Mutational analysis of a nanobody designed against a DUF448 domain protein

The starting design was a 113-residue nanobody, modelled against a largely helical surface of a DUF448 domain-containing protein from Actinomycetota.

Target sequence: MAALVIRTCIGCRKRACAAQLVRVATVTRGGAMFAVPDVARRLPGRGAWLHSDLSCLALAERRRVFGRALGCIGPIDIGPIQEHYATQHVVTQHG

Starting nanobody: EVQLVESGGGVVQPGGSLRLSCVASRIDFSLDYMAWYRQTPGNQRDWLATISPNGSTFYADSVKGRFTVSRDNAKNTVYLQMNSLRPEDTALYYCRDEVNGYWGQGTLVTVSS

Computed backbone of the complex, before any changes:
């Protein structure tokens, strides 16, 4: 692991090592703004940090924090981050 | 205690359709991600579909275009519409509250000629 960097999860508001969090960044596609998982941590701009659990994603959605956290005021499509969380779960491998 | 109860399973011919329901008691799912999984004997549970609180849906490649997840928050219910069923869809089907980690007991779907 790289040096410890501490970030605040935008869902539960708890501090954690960045290595344990998903970085969320914005991209523009066809004039629309999207929140995307920045797995390689190379996307420019202000990022937000979120635990990998769907509970933290659901909290962030309920509080409508993505726009403020990512530095945009207008509509933001969180579909890509929702898809990442929906497809990256580990609970079912050994039930 | 919280219970998730699946229903709607049964025996159907290849190419047929079934609609599964998952009803929750003692918890309001309106703010939760809900998902469907299936399991065959000797194998791990496979994720099929997830629906977000606001209705966004996500599917495994194996069922995309054939299965549709939906929700009715007034009835605290999640549905799985399964079309164009194949013998390999034979499995025990579970719903899950992805936020709280609750599982149902499952409903059996058998697709056979």
């Amino acid at each position: 692991m790289a040096a410890l960097v501490i970030r605040t999860c935008i869902g539960c508001r708890k501090r954690a090592c960045a290595a344990q969090l998903v970085r969320v960044a914005t991209v523009t596609r066809g004039g629309a703004m999207f929140a995307v998982p920045d797995v390689a941590r190379r996307l420019p701009g202000r990022g937000a940090w979120l635990h990998s659990d769907l509970s933290c994603l659901a909290l962030a959605e309920r509080r409508r924090v993505f726009g403020r956290a990512l530095g945009c005021i207008g509509p933001i499509d969180i579909g890509p981050i929702q898809e990442h969380y929906a497809t990256q779960h580990v609970v079912t491998q050994h039930g | 205690e919280v219970q998730l109860v699946e229903s709607g399973g049964g025996v159907v011919q290849p190419g047929g359709s079934l609609r599964l329901s998952c009803v929750a008691s003692r918890i309001d799912f309106s703010l939760d991600y809900m998902a469907w999984y299936r399991q065959t004997p000797g194998n791990q549970r496979d994720w099929l579909a997830t629906i977000s609180p606001n209705g966004s849906t996500f599917y495994a490649d194996s069922v995309k275009g054939r299965f549709t997840v939906s929700r009715d928050n007034a009835k605290n219910t999640v549905y799985l519409q399964m079309n164009s069923l194949r013998p390999e869809d034979t499995a025990l089907y579970y719903c899950r509250d992805e936020v709280n980690g609750y599982w149902g007991q499952g409903t059996l779907v058998t697709v056979s000629s």

Residues are numbered sequentially along each chain, not by an antibody scheme. In CDR1, binder Tyr33 lay against target Leu54, Leu57, Ala58 and Glu61, and hydrogen-bonded to Glu61 and Gln82. In CDR2, Ser56 also bonded to target Gln82, Phe58 covered Gln82, Glu83 and Ala86, and Thr50 met Ala86. Framework Trp47 rested on target Ala86, Thr87 and His89, while CDR3 residues Glu98 and Val99 touched target Leu54 and Ser55, respectively.

All structures and binding changes described here were computed, not measured in the laboratory. Each variant was made by mutating the best nanobody so far, termed the template, and was compared with it.

(1) The mutation p.Thr50Ile replaced a residue that sat against target Ala86. Variant and template were predicted to bind about equally. Isoleucine only grazed target Leu54 and Ala86, and binder Trp47 lost contact with Thr87, so the added hydrophobic bulk apparently found little to bury.

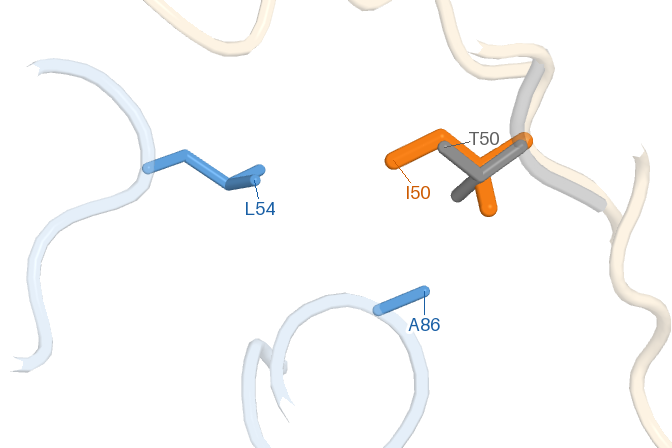
Close-up of p.Thr50Ile with target Leu54 and Ala86, showing the old side chain in gray, the new one in orange and target residues in blue. The close-ups each come from a single predicted structure, whose polar contacts are dashed; the discussion ignores those that don't recur across predictions.

(2) In p.Ser52Leu/p.Glu98Val, the original CDR2 serine had brushed target Gln82 and the glutamate had leaned on Leu54. The predicted interaction suffered greatly. No reliable binding arrangement emerged, leaving it unclear whether crowding at position 52 or loss of the glutamate was responsible.

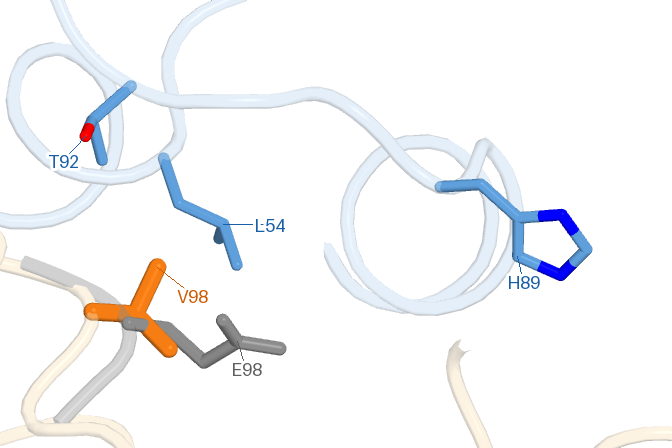
The p.Glu98Val site with target Leu54, His89 and Thr92.

(3) The pair p.Phe58Tyr/p.Glu98Tyr altered the ring covering target Gln82, Glu83 and Ala86 and the glutamate beside Leu54. It was predicted to be strongly detrimental to binding. The nanobody could not be placed with confidence; either an added hydroxyl at 58 or a bulky ring at 98 may have fitted poorly.

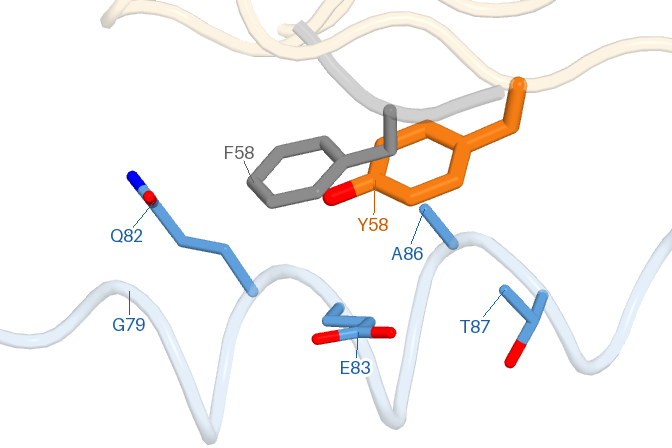
The p.Phe58Tyr site with target Gly79, Gln82, Glu83, Ala86 and Thr87.

(4) The variant p.Phe58Tyr/p.Val99Ile changed the same ring along with the valine contacting target Ser55. It was predicted to bind far more weakly than the template. Its placement was again uncertain. The shared tyrosine became a suspect, although it was never tested alone.

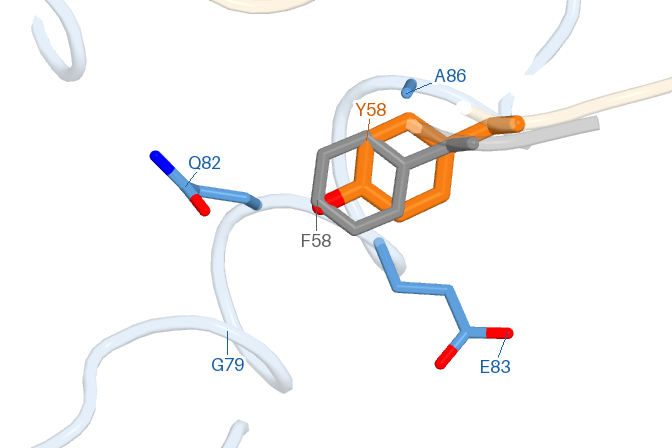
Close-up of p.Phe58Tyr beside target Gly79, Gln82, Glu83 and Ala86.

(5) In CDR1, p.Leu31Tyr/p.Tyr33Phe replaced a leucine that skimmed target Ala58 and Arg62 and removed the hydroxyl from the tyrosine bonded to Glu61 and Gln82. The modelled interaction suffered. Tyr31 settled against target Arg62, and Phe33 kept the ring's packing without its hydrogen bonds, while binder Trp47 left Thr87. The missing bonds were a plausible cause.

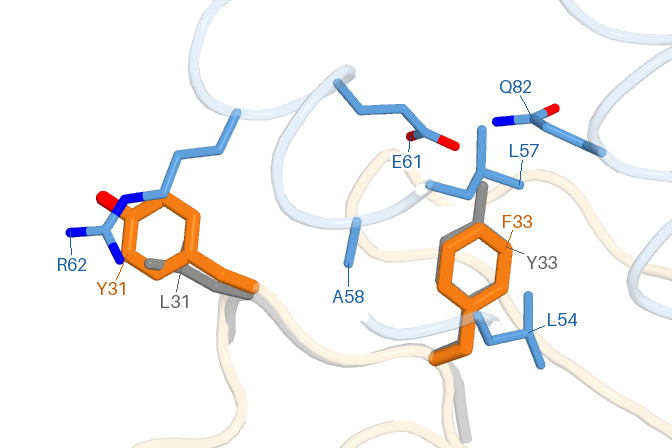
The p.Leu31Tyr/p.Tyr33Phe sites with target Leu54, Leu57, Ala58, Glu61, Arg62 and Gln82.

(6) In CDR3, p.Arg96Leu/p.Glu98Tyr removed an arginine with no consistent target contact and the glutamate touching Leu54. The pair was predicted to harm binding severely. No dependable complex was obtained. Losing these charges may have disturbed the loop, but their roles could not be separated.

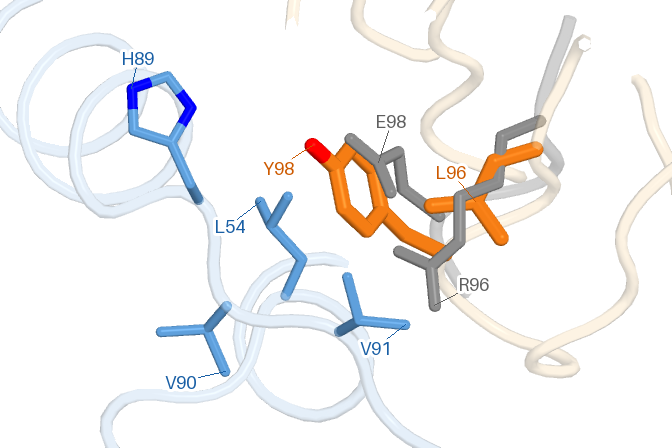
The p.Arg96Leu/p.Glu98Tyr sites with target Leu54, His89, Val90 and Val91.

(7) The single mutation p.Leu31Phe replaced the leucine lying at the fringe of target Ala58 and Arg62. This variant was predicted to bind more tightly and became the template. Phe31 packed against Arg62, probably because a flat ring offers arginine a broader surface than leucine does, with the possibility of cation–π attraction.

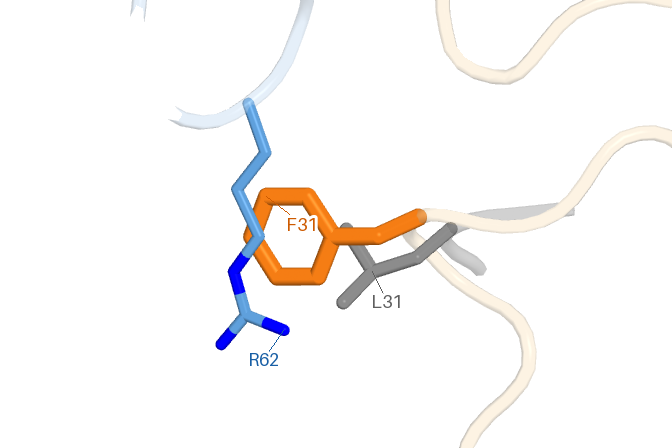
Close-up of p.Leu31Phe with target Arg62.

(8) In CDR2, p.Pro53Leu replaced a proline in marginal contact with target Glu61. The predicted interaction was essentially unaffected. Leucine reached target Ala58, Glu61 and Arg62, and binder Asn54 gained a hydrogen bond to Gln82 as Tyr33 lost one. Additional packing on this largely charged patch apparently counted for little.

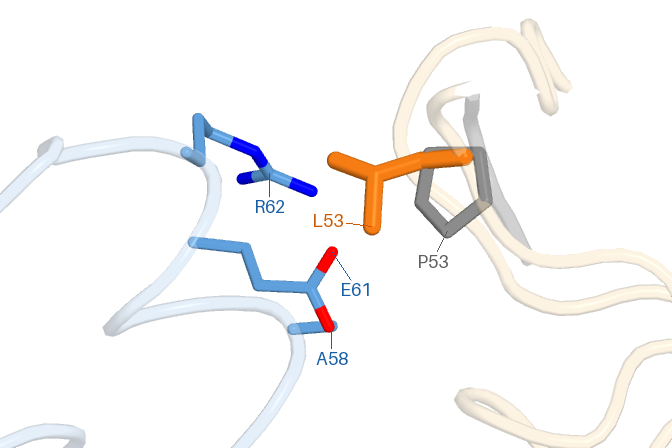
The p.Pro53Leu site with target Ala58, Glu61 and Arg62.

(9) The pair p.Tyr33Val/p.Ser52Asn changed the tyrosine spanning target Leu54, Leu57, Ala58, Glu61 and Gln82, and the serine just reaching Gln82. It was predicted to be highly detrimental. No credible binding mode remained. Valine can supply neither a ring nor a side-chain hydrogen bond, though the asparagine may also have contributed.

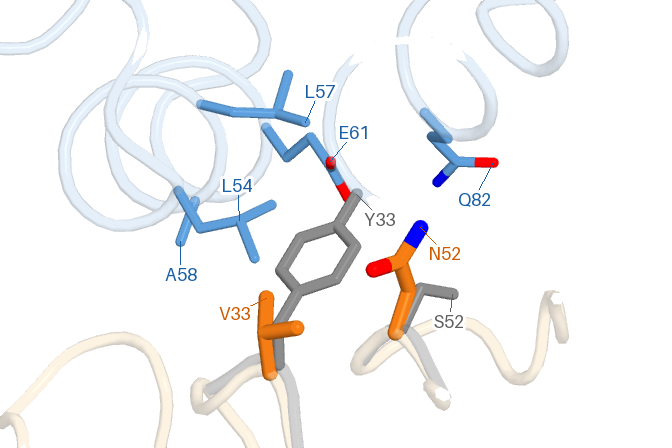
The p.Tyr33Val/p.Ser52Asn variant overlaid on the template's pose, with target Leu54, Leu57, Ala58, Glu61 and Gln82.

(10) In p.Pro53Gly/p.Ser56Asn, the proline had brushed target Glu61 and the serine had hydrogen-bonded to Gln82. Predicted binding matched that of the template closely. Glycine made no lasting contact, whereas asparagine kept the bond and also lay against Gln82, suggesting that one polar side chain could substitute for another here.

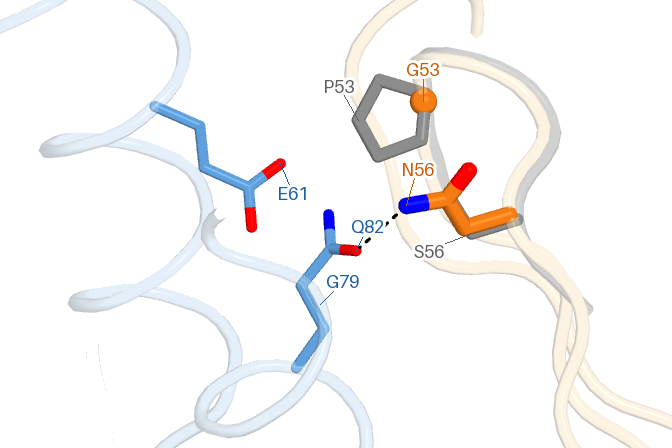
The p.Pro53Gly/p.Ser56Asn sites with target Glu61, Gly79 and Gln82.

(11) The variant p.Pro53His/p.Val99Thr altered the proline near target Glu61 and the valine against Ser55. The computed interaction suffered badly. His53 packed on and bonded to Glu61, Thr99 still touched Ser55, and binder Tyr33 lost contact with Ala58. These modest shifts did not explain so large a decline.

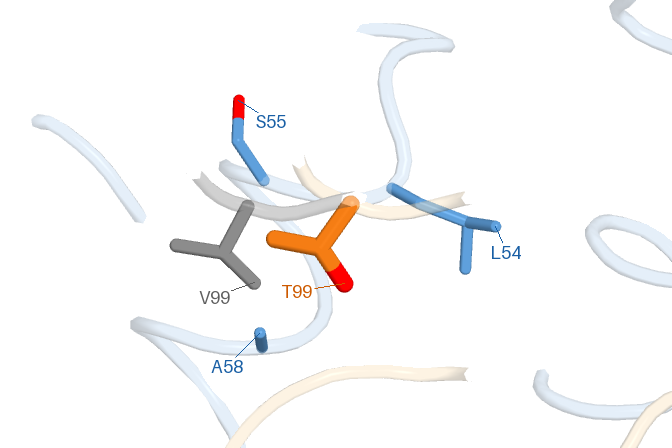
Close-up of p.Val99Thr with target Leu54, Ser55 and Ala58.

(12) The mutation p.Thr57Ala shortened a CDR2 residue that had no regular contact with the target. It was predicted to be neutral for binding. Alanine likewise stayed clear of the target, consistent with a position outside the interface.

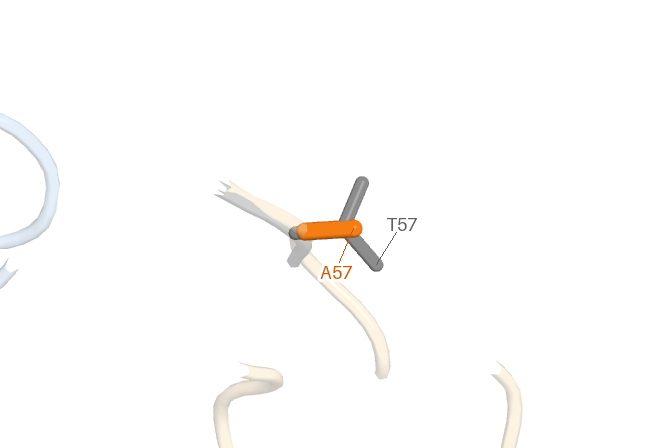
The p.Thr57Ala site, with no target residue near enough to be drawn.

(13) In p.Asn54Ser/p.Ser56Arg, the asparagine had grazed target Gln82 and the serine had bonded to it. Variant and template were expected to bind similarly. Ser54 fell out of contact, while Arg56 kept the bond, lay over target Gly79 and formed a salt bridge with Asp77. Any gain from arginine may have been offset by the loss of asparagine.

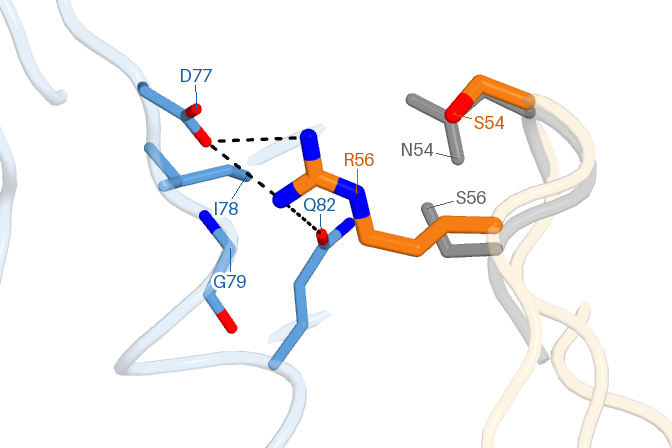
The p.Asn54Ser/p.Ser56Arg sites with target Asp77, Ile78, Gly79 and Gln82.

(14) The pair p.Phe31Arg/p.Ser52Ala replaced the ring on target Arg62 and the serine at the edge of Gln82. The modelled interaction was little changed. Arg31 still packed on Arg62 despite their like charges, and Ala52 remained in faint contact with Gln82. Retained packing may have compensated for repulsion.

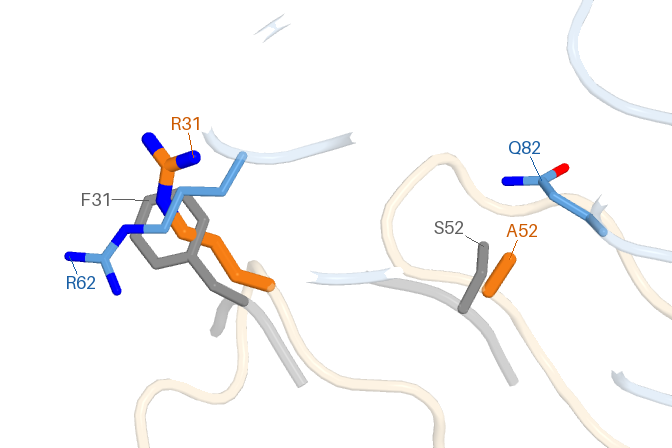
The p.Phe31Arg/p.Ser52Ala sites with target Arg62 and Gln82.

(15) The mutation p.Tyr33Leu replaced the tyrosine that lay on target Leu54, Leu57 and Ala58 and bonded to Glu61 and Gln82. It was predicted to impair binding severely. The complex could no longer be modelled convincingly. Because this mutation stood alone, it indicated that hydrophobicity could not replace a ring bearing a polar group.

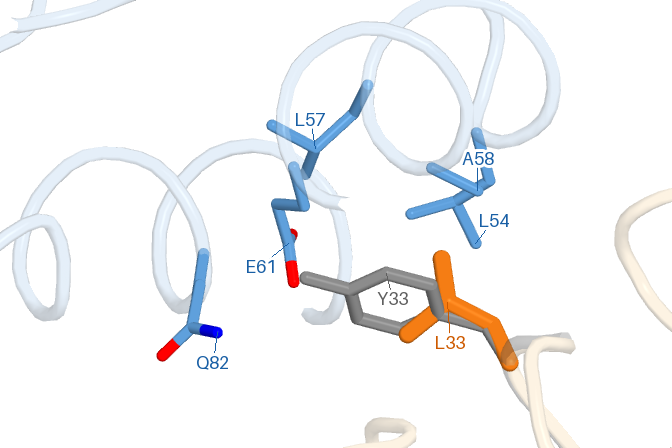
The p.Tyr33Leu variant overlaid on the template's pose, with target Leu54, Leu57, Ala58, Glu61 and Gln82.

(16) The variant p.Ser52Ala/p.Ser56Arg changed both serines near target Gln82, the first brushing it and the second bonded to it. It was predicted to bind more tightly and became the template. Ala52 stayed peripheral, while Arg56 bridged to target Asp77, covered Gly79 and bonded to Gln82. Charge pairing was a plausible reason, but each mutation had earlier appeared in a neutral pair, so neither could be credited alone.

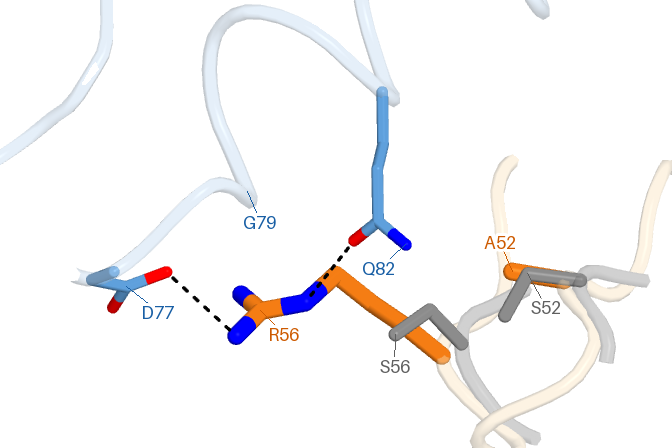
The p.Ser52Ala/p.Ser56Arg sites with target Asp77, Gly79 and Gln82.

(17) In p.Phe58Asn/p.Val99Ser, polar residues replaced the ring on target Gln82, Glu83 and Ala86 and the valine on Ser55. The predicted interaction suffered heavily. No trustworthy placement was found, perhaps because both smaller side chains gave up close nonpolar packing.

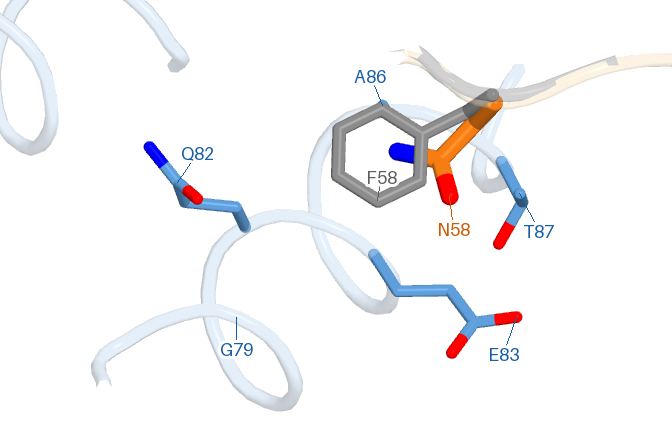
The variant carrying p.Phe58Asn overlaid on the template's pose, with target Gly79, Gln82, Glu83, Ala86 and Thr87.

(18) The pair p.Asp32Thr/p.Thr57Ala altered CDR1 and CDR2 residues that made no persistent target contact. It was predicted to benefit binding and was adopted as the template. Neither new residue engaged the target. Binder Val99 gained contact with target Leu54, Tyr33 left Ala58, and both Tyr33 and Arg56 lost their bonds to Gln82, none of which readily explained the gain. Since p.Thr57Ala had been neutral on an earlier template, an indirect effect of p.Asp32Thr seemed possible.

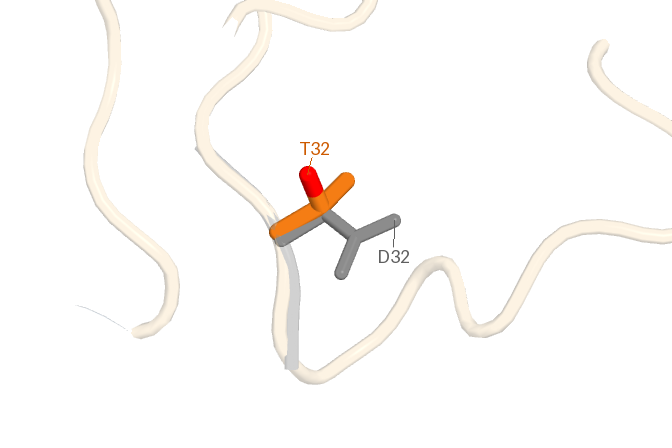
The p.Asp32Thr site, with no target residue within drawing range.

(19) In p.Phe31Gln/p.Tyr33His, the phenylalanine had rested on target Arg62, and the tyrosine on Leu54, Leu57 and Glu61, bonding to the last. The variant was predicted to bind about as well as the template. Gln31 packed on and bonded to Arg62, while His33 kept Leu54 and the Glu61 bond but not Leu57. Nearby, binder Pro53 met Glu61, Asn54 bonded to Gln82, Val99 reached Ala58 and Arg56 left Gly79. Histidine probably sufficed because it too is a ring that can donate a hydrogen bond.

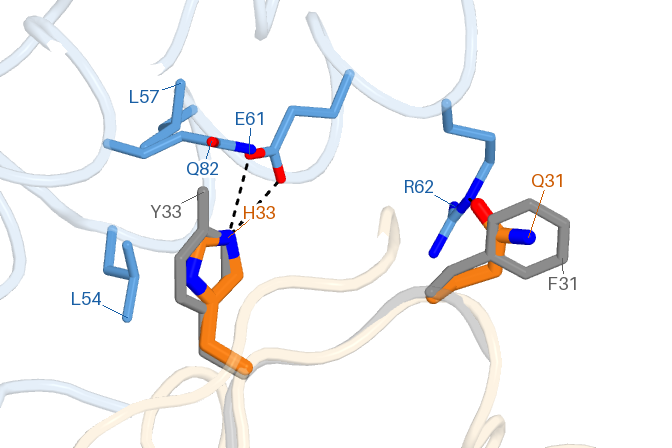
The p.Phe31Gln/p.Tyr33His sites with target Leu54, Leu57, Glu61, Arg62 and Gln82.

The best design overall was variant 18, carrying p.Leu31Phe/p.Asp32Thr/p.Ser52Ala/p.Ser56Arg/p.Thr57Ala. It was predicted to bind far better than the starting nanobody, through a confidently modelled interface that also included a salt bridge between binder Asp28 and target Arg62.

Final nanobody: EVQLVESGGGVVQPGGSLRLSCVASRIDFSFTYMAWYRQTPGNQRDWLATIAPNGRAFYADSVKGRFTVSRDNAKNTVYLQMNSLRPEDTALYYCRDEVNGYWGQGTLVTVSS

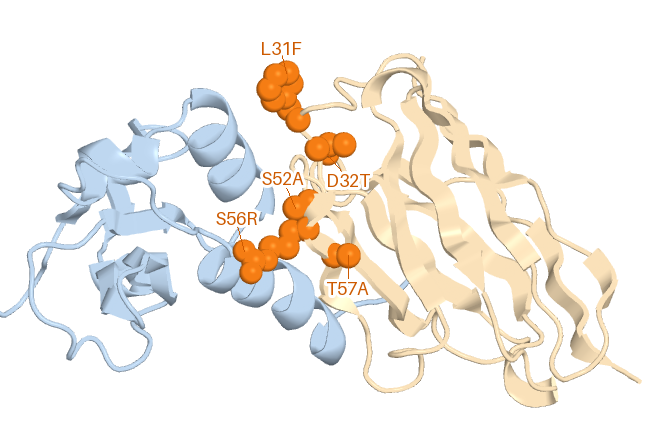
The final complex, with the target in pale blue, the binder in pale orange and side chains differing from the start as orange spheres.

Taken together, the predictions favored a hydrogen-bonding ring at binder position 33, set against target Leu54 and Glu61; tyrosine or histidine served, whereas aliphatic residues did not. They favored phenylalanine over leucine at 31, against target Arg62, although long polar residues were tolerated in pairs. Arginine at 56, reaching target Asp77, was favored alongside alanine at 52, as was threonine at 32 alongside alanine at 57. Binder Phe58, over target Gln82, Glu83 and Ala86, and Glu98 and Val99, over Leu54 and Ser55, appeared best retained, and side chains larger than serine at 52 best avoided. Every such replacement accompanied a large predicted loss, though always with a second mutation. Extra hydrophobic bulk at 50 or 53 brought no predicted advantage.